A methionine on a helix of thioredoxin from Macrococcus sp. DPC7161 offered a flexible, nonpolar side chain for a partner to close around. With a nearby valine and tyrosine it formed one flank of the site addressed by a 93-residue helical minibinder.

The target sequence was MSLIKDLQMDSPSNIQIIFGFTPFCATCKMAEHMLKIATESLSLTYAAIDLNYEQSFIAQNEIMSVPVLVIIQEQEVKEIIYRFESVMNLYQILKKYVD

The binder began as NNKLKKKKGRRRYSKRELKELIDRLLEILEDEELNIEEIEDLENEAENAKNEPARIVYRLAKIIKKYGYISKDMREDIKEFLRELKEELEEEQ

Here is the predicted structure of the unmutated complex.
């Protein structure tokens, strides 16, 4: 899975969407399903990353738990989200960065 | 030539038309086996609309067709999303 995607919406800066999980996290599967629907609804892609291998990323961003959604724009972390309430909730959060 | 049908046939659908598109996808998702022909018909009709709710139906129909199956959990998440989308549409005036 590539972390790099290039969406030419209205600027050269790219939104990066990272879904952090671990292999034995049951709630991560349900969270990823919701994220997949929300991103597809907006023609966005995301990268799923096994955080067991990303200690620097965890430390730098103070990641507290999984599942986690990290939204990066212009090389800056804009949001870190741990609560996956619904597809509509995720859709509304992500939509802010598409317009 | 069929390509001409896609150029600028897109228009804004009425609230009623948008609700019908959403309802059709909901009905398709009620069946345990996905009817690909119904998904293709829905995809083609939704492609004609400019409104965001129809664009969502279009994109979801395309992905469902591409995979050919959807887990029970994912199907329920899509249905809940579509119901919420329809509720928002009804609140607009």
């Amino acid at each position: 899975m590539s972390l790099i995607k290039d969406l030419q919406m209205d600027s050269p800066s790219n939104i990066q969407i990272i879904f952090g999980f671990t292999p034995f996290c049951a709630t991560c599967k349900m969270a990823e399903h919701m994220l997949k629907i929300a991103t597809e609804s907006l023609s966005l892609t995301y990268a799923a990353i096994d955080l067991n291998y990303e200690q620097s990323f965890i430390a730098q961003n103070e990641i507290m738990s999984v599942p986690v959604l990290v939204i990066i724009q212009e090389q800056e972390v804009k949001e870190i989200i741990y609560r996956f309430e619904s597809v509509m909730n995720l859709y509304q959060i992500l939509k802010k960065y598409v317009d | 030539n069929n390509k001409l049908k896609k150029k600028k046939g897109r228009r804004r659908y009425s609230k009623r038309e948008l609700k019908e598109l959403i309802d059709r996808l909901l009905e398709i998702l009620e069946d345990e086996e996905l009817n690909i022909e119904e998904i293709e018909d829905l995809e083609n009709e939704a492609e004609n609309a400019k409104n965001e709710p129809a664009r969502i139906v279009y994109r979801l129909a395309k992905i469902i067709k591409k995979y050919g199956y959807i887990s029970k959990d994912m199907r329920e998440d899509i249905k809940e999303f579509l119901r919420e989308l329809k509720e928002e549409l009804e609140e607009e005036q």

All structures and binding effects described here were computed, and none is an experimental finding.

In the starting model, the binder's third helix laid Glu52, Ile56, Arg59 and Ile63 against target Tyr91 and the stretch from Glu40 to Ser43. Its fourth helix brought Met74 and Ile78 to target Ile37, and gathered Phe81, Glu84, Leu85 and Glu88 around the methionine, target Met88. Each mutant was compared with its parent, the best design up to that point.

The predicted effect of K66R with E84D, judged against the starting design, was an improvement. Binder position 66, on the third helix, made no steady target contact as either lysine or arginine. Asp84 lay against target Met88 as the glutamate had, keeping the charge on a shorter side chain. These contacts did not explain the gain or assign it to either replacement. Both were carried forward in the new parent.

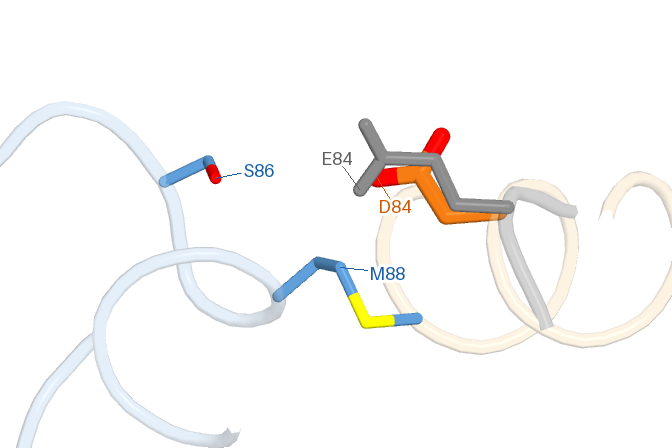
E84D near target Ser86 and Met88, with the old side chain in gray, the new one in orange and target residues in blue. In every panel, a dashed line is a polar contact in that particular model; the text follows the consensus of the predictions, so the two can differ.

The mutant with L85V was expected to bind less avidly than the parent. Valine still touched target Met88 from the fourth helix. Elsewhere, binder Glu52 gained packing against target Tyr91, while binder Ile56 lost it against target Ser41. Valine is shorter than leucine and less comfortable in a helix, and either property could have altered how the binder sat.

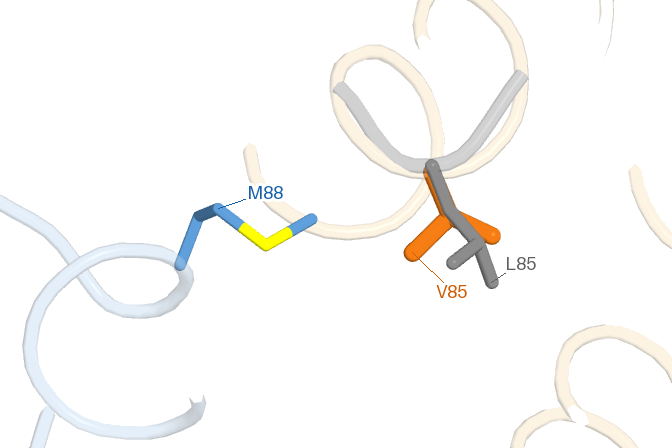
L85V beside target Met88.

Following S71R and M74K, the binder was predicted to bind more weakly. Ser71, in a binder loop, had only grazed target His33, and arginine found no steady partner. Binder Met74 had rested on target His33, Lys36 and Ile37, whereas Lys74 kept only a backbone hydrogen bond to the histidine. Lost nonpolar packing was a plausible cause, as was added positive charge near target Lys36, although the replacements were not separated.

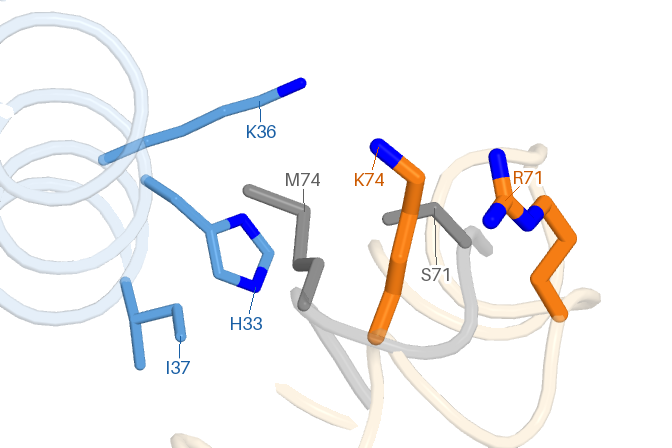
M74K and S71R with target His33, Lys36 and Ile37.

With F81Y and E88Q, the modelled complex was far less stable. No reliable binding arrangement emerged, so the new contacts could not be read. In the parent, binder Phe81 lay among target Ser41, Val87, Met88 and Tyr91, and binder Glu88 touched target Met88. A tyrosine hydroxyl may have been costly to bury in these largely nonpolar surroundings, but the glutamine could also have contributed.

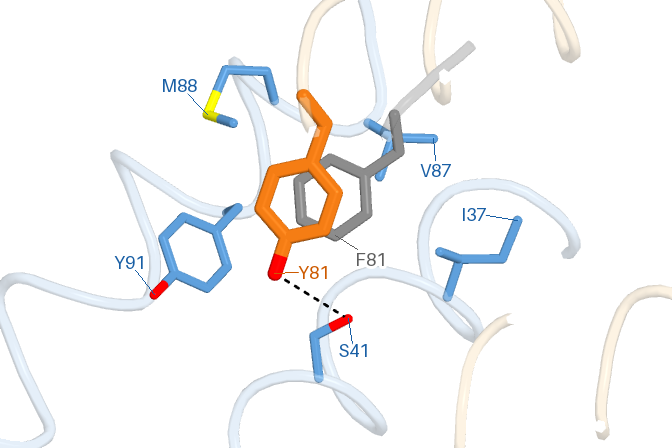
The site of F81Y among target Ile37, Ser41, Val87, Met88 and Tyr91.

After D84F, the binder was predicted to hold the target far more loosely than the parent did. The ring reached beyond target Met88, the aspartate's partner, to Tyr91 and Gln92. Contacts shifted along both binding helices: binder Glu52 lost its hydrogen bond to target Tyr91, and binder Arg59 exchanged packing on target Leu42 for Glu40. The added bulk seemed to gain local contact at the expense of the overall fit.

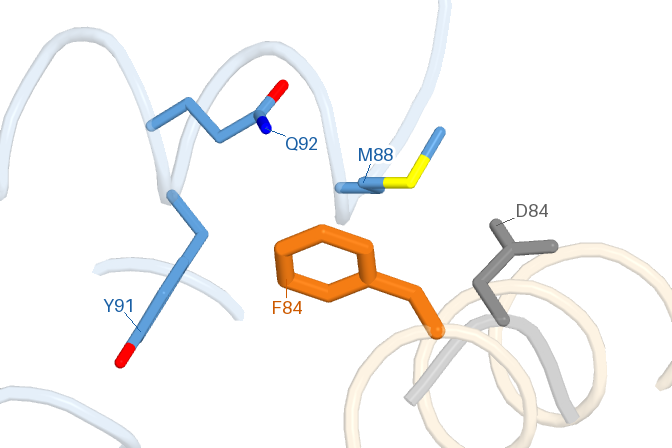
D84F with target Met88, Tyr91 and Gln92.

The computed effect of D77Y with F81W was a large reduction in binding. On the fourth helix, Tyr77 pressed against target Met30, Met34 and Ile37, which the aspartate had merely brushed. Trp81 kept the phenylalanine's partners and added target Ile37. Across the interface, however, binder Ile56 parted from target Ser41 and binder Arg59 from target Leu42. The enlarged side chains may together have wedged the third helix out of place.

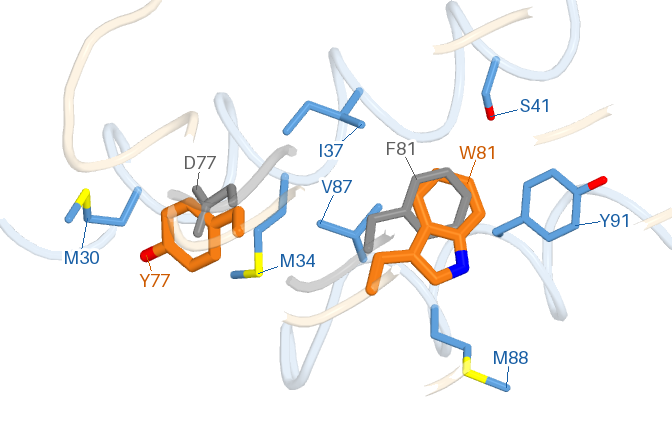
F81W and D77Y with target Met30, Met34, Ile37, Ser41, Val87, Met88 and Tyr91.

The mutant carrying E52D and D84N was expected to bind far less avidly than the parent. Its position on the target could not be modelled with confidence. In the parent, binder Glu52 formed a hydrogen bond with target Tyr91 and a salt bridge with target Lys95, and binder Asp84 touched target Met88. Aspartate, a methylene shorter than glutamate, may have fallen short of those polar partners, though removing the charge at binder position 84 remained another possible cause.

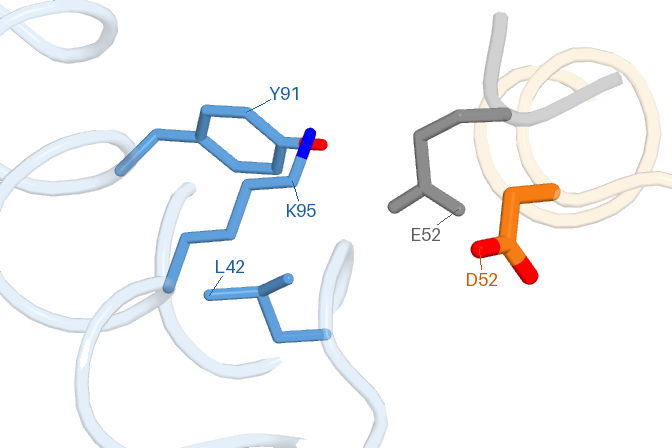
The site of E52D near target Leu42, Tyr91 and Lys95.

Following L60Y, predicted binding was much weaker. The model gave no dependable placement for the mutant. Binder Leu60, on the third helix, had made only glancing contact with target Ile37 and Ser41. Such light contact did not necessarily mean spare room, and a long, rigid aromatic side chain probably crowded the space between the helices.

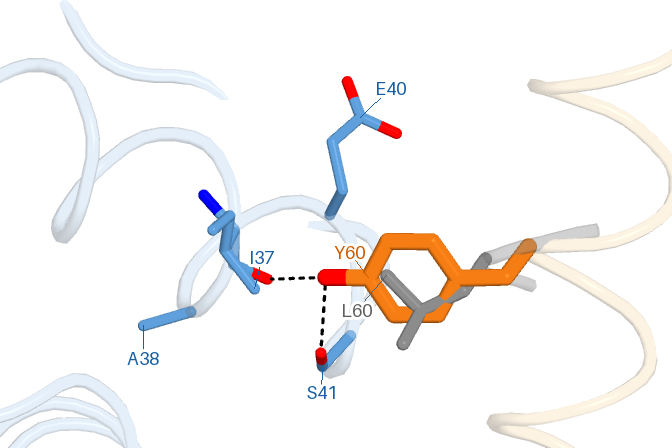
The site of L60Y near target Ile37, Ala38, Glu40 and Ser41.

Once the binder acquired I56N, the computed complex was far less stable. Here too the docking was uncertain. Binder Ile56 had spanned target Ser41 and Tyr91, joining the two sides of the site. Asparagine presumably offered too little nonpolar surface for the tyrosine ring, and brought an amide that would be costly to shield from water.

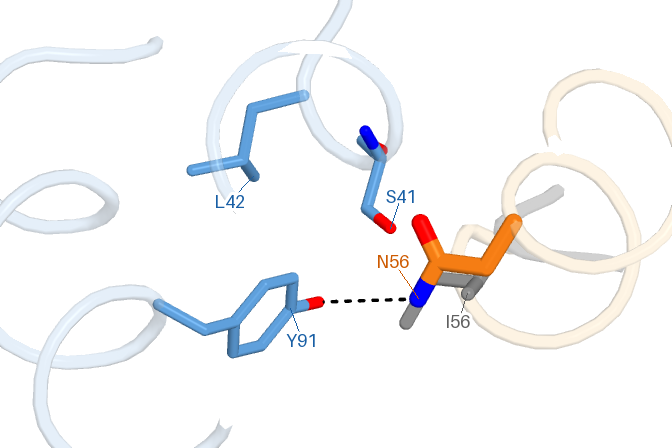
The site of I56N near target Ser41, Leu42 and Tyr91.

After I63F, the binder was predicted to hold the target more tightly than the parent did. The isoleucine, on the third helix, had touched target Glu40, and the phenylalanine covered target Lys36 as well. Binder Leu60 settled against target Ser41, while binder Met74 gave up its contact with target Lys36. Lysine and glutamate have hydrocarbon stems beneath their charged tips, and these probably made a good seat for a flat ring. This mutant became the parent.

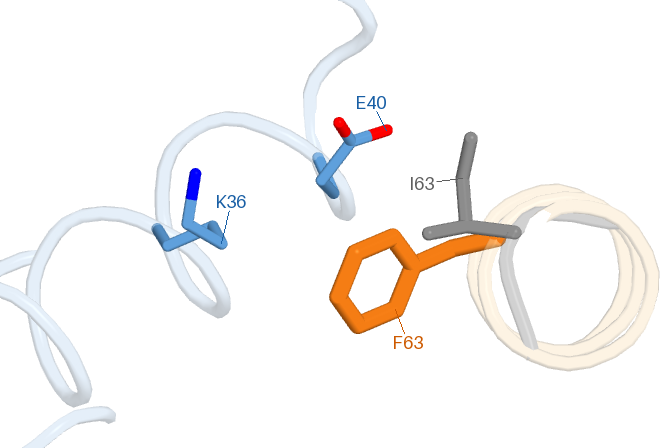
I63F with target Lys36 and Glu40, the old binder superimposed on the new pose.

The predicted effect of R55I with E88M was neutral, and the parent was retained. Binder position 55 had no steady target contact before or after. The new methionine touched target Met88 but could not reproduce the hydrogen bond that binder Glu88 made in this parent to target Gln92. Binder Arg59 also lost its hydrogen bond to target Ser43, while binder Glu52 gained a salt bridge to target Lys95. The changes may have been small or mutually offsetting.

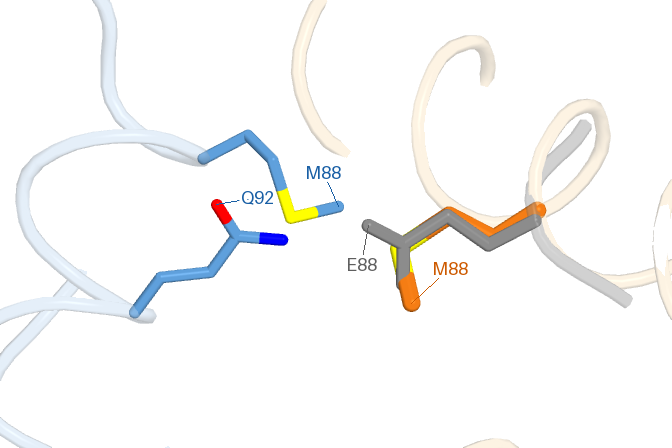
E88M beside target Met88 and Gln92.

The mutant with I56L and R59V was expected to bind far less avidly than the parent. Leu56 preserved the isoleucine's contacts with target Ser41 and Tyr91. Binder Arg59 had lain along target Ser41 and Leu42, forming hydrogen bonds to the Ser41 backbone and to Ser43; valine retained only packing on Ser41. Binder Leu60 and Phe81 also lost touch with that serine, and the salt bridge gained by binder Glu52 did not compensate. The arginine's loss was the likelier cause, though it was not tested alone.

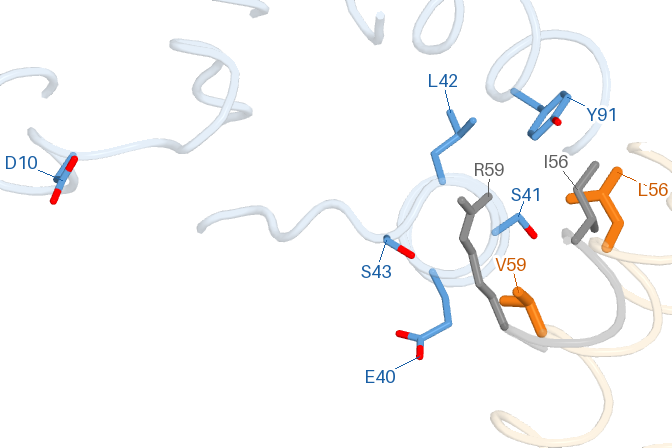
R59V and I56L with target Asp10, Glu40, Ser41, Leu42, Ser43 and Tyr91.

Following K5I and R10L, the binder was predicted to bind about as strongly as before. Both positions lay in a loop near its amino terminus, and neither the charged originals nor their nonpolar successors engaged the target steadily. The replacements were not kept.

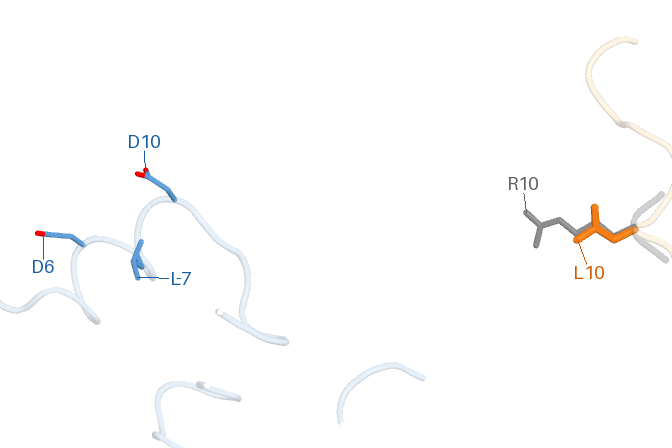
R10L with target Asp6, Leu7 and Asp10.

With R83K and E88I, the modelled complex was about as stable as before, and the parent stood. Binder position 83 remained without a steady partner. Binder Ile88 touched target Met88 without the glutamate's hydrogen bond to target Gln92, and the salt bridge from binder Glu52 to target Lys95 appeared again. As with methionine at this position, the bond to Gln92 seemed dispensable.

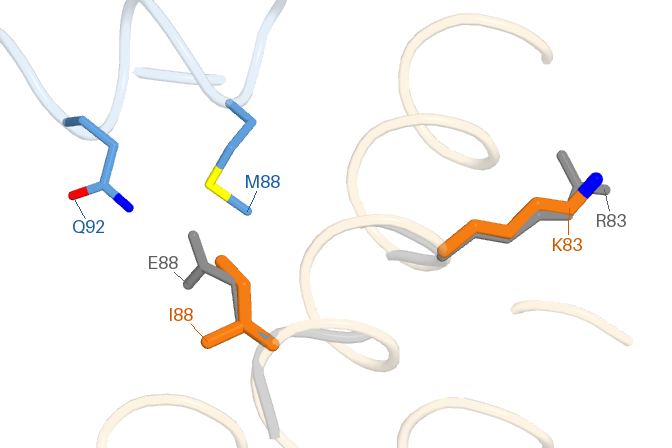
E88I and R83K with target Met88 and Gln92.

After F63Q, the binder was predicted to hold the target far more loosely than the parent did. Glutamine still met target Glu40 but no longer covered target Lys36. A salt bridge that binder Arg66 made to target Glu40 in this parent also disappeared. The ring therefore seemed to supply packing of its own and perhaps to support the neighbouring ion pair, which a flexible amide did not.

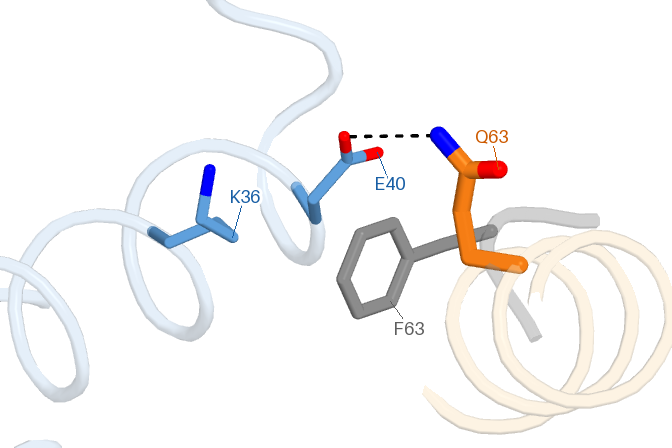
F63Q with target Lys36 and Glu40.

The computed effect of K50F with R55K was neutral, and neither was carried forward. Binder position 50 lay in a loop and position 55 on the third helix, both without steady target contact in parent or mutant. The added aromatic ring evidently found no target surface to cover.

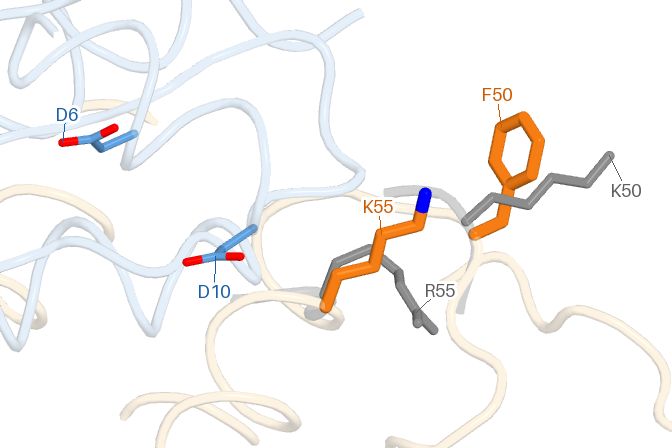
K50F and R55K with target Asp6 and Asp10.

The mutant with E47D was expected to bind about as avidly as the parent, which remained in place. The replacement shortened an acidic side chain on the binder's second helix, away from the target, where it had no contact to disturb.

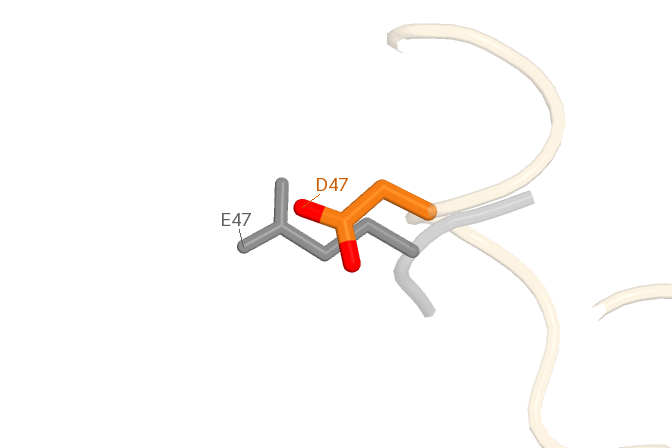
E47D, with no target residue near enough to be drawn.

Following L60D and L85P, predicted binding was much weaker. No trustworthy pose was obtained. The binder's leucines had rested on target Ser41 and Met88, respectively. Aspartate put a charge where a nonpolar side chain had packed, and proline, lacking a backbone amide hydrogen, was liable to distort the fourth helix. Either might have been enough.

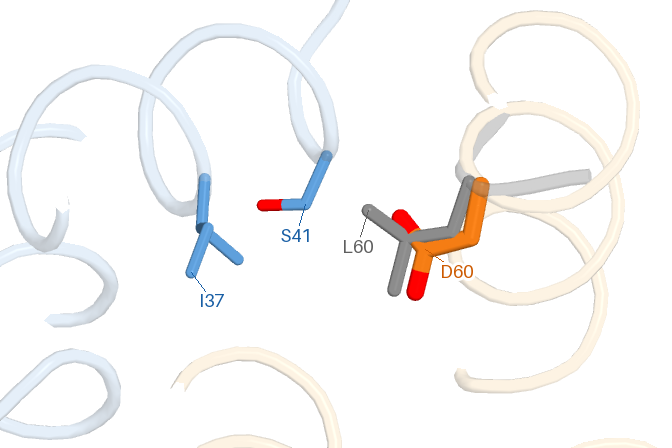
L60D with target Ile37 and Ser41, the mutant superimposed on the parent's pose.

Once the binder acquired L60I, the computed complex was about as stable as before, so the parent was kept. Isoleucine touched target Ser41 as leucine had, and binder Glu52 again formed its salt bridge with target Lys95. Taken with the tyrosine and aspartate mutants, this suggested that the position suited a medium-sized aliphatic side chain, with some freedom in its branching.

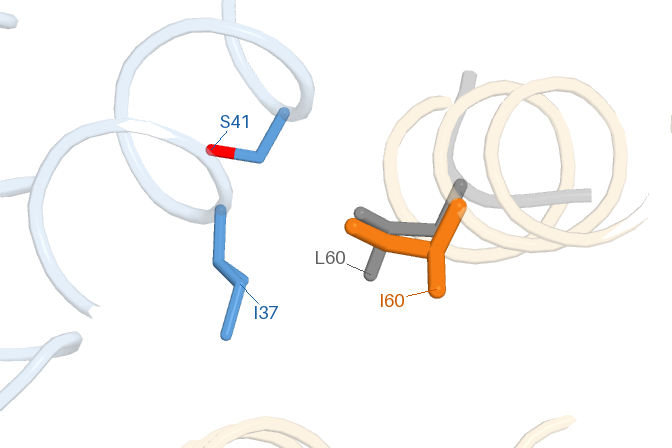
L60I beside target Ile37 and Ser41.

The best design overall combined K66R, E84D and I63F. It was predicted to bind far better than the starting design, with a confidently modelled interface.

Its sequence was NNKLKKKKGRRRYSKRELKELIDRLLEILEDEELNIEEIEDLENEAENAKNEPARIVYRLAKFIKRYGYISKDMREDIKEFLRDLKEELEEEQ

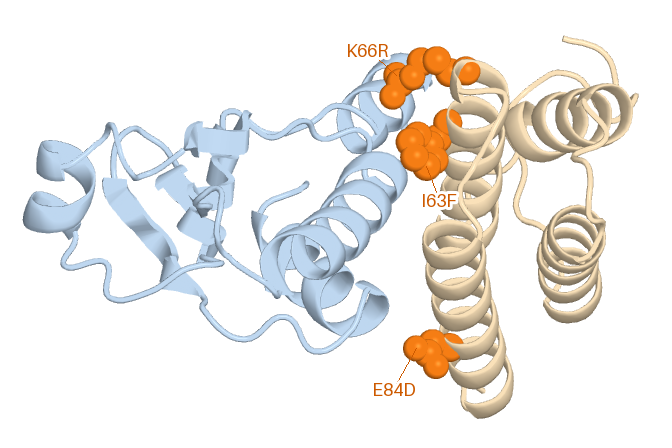
The final complex, with the target in pale blue, the binder in pale orange and side chains that differ from the start as orange spheres.

The predictions favored a closely fitted nonpolar core on this target. Binder Phe81 sat among target Ser41, Val87, Met88 and Tyr91, supported by Ile56, Leu85 and leucine or isoleucine at position 60, while binder Met74 and Ile78 covered target Ile37. At the edge, phenylalanine at binder position 63 was preferred over the stems of target Lys36 and Glu40, with binder Arg66 pairing with that glutamate. Long polar side chains appeared to suit the rim, binder Arg59 reaching target Ser41 and Ser43 and binder Glu52 reaching target Tyr91, although the evidence for both came from double mutants. Beside target Met88, a small acidic residue served at binder position 84, and position 88 accepted glutamate, methionine or isoleucine.

The predictions disfavored added bulk at binder positions 60 and 84, polar amides at 56 and 63, and a shorter side chain at 85. Less certainly, because the replacements came in pairs, they argued against larger rings at 77 and 81, lysine at 74 and proline within the fourth helix. Additional contacts did not help when they came with the loss of established ones, and nonpolar residues placed outside the interface brought no predicted gain.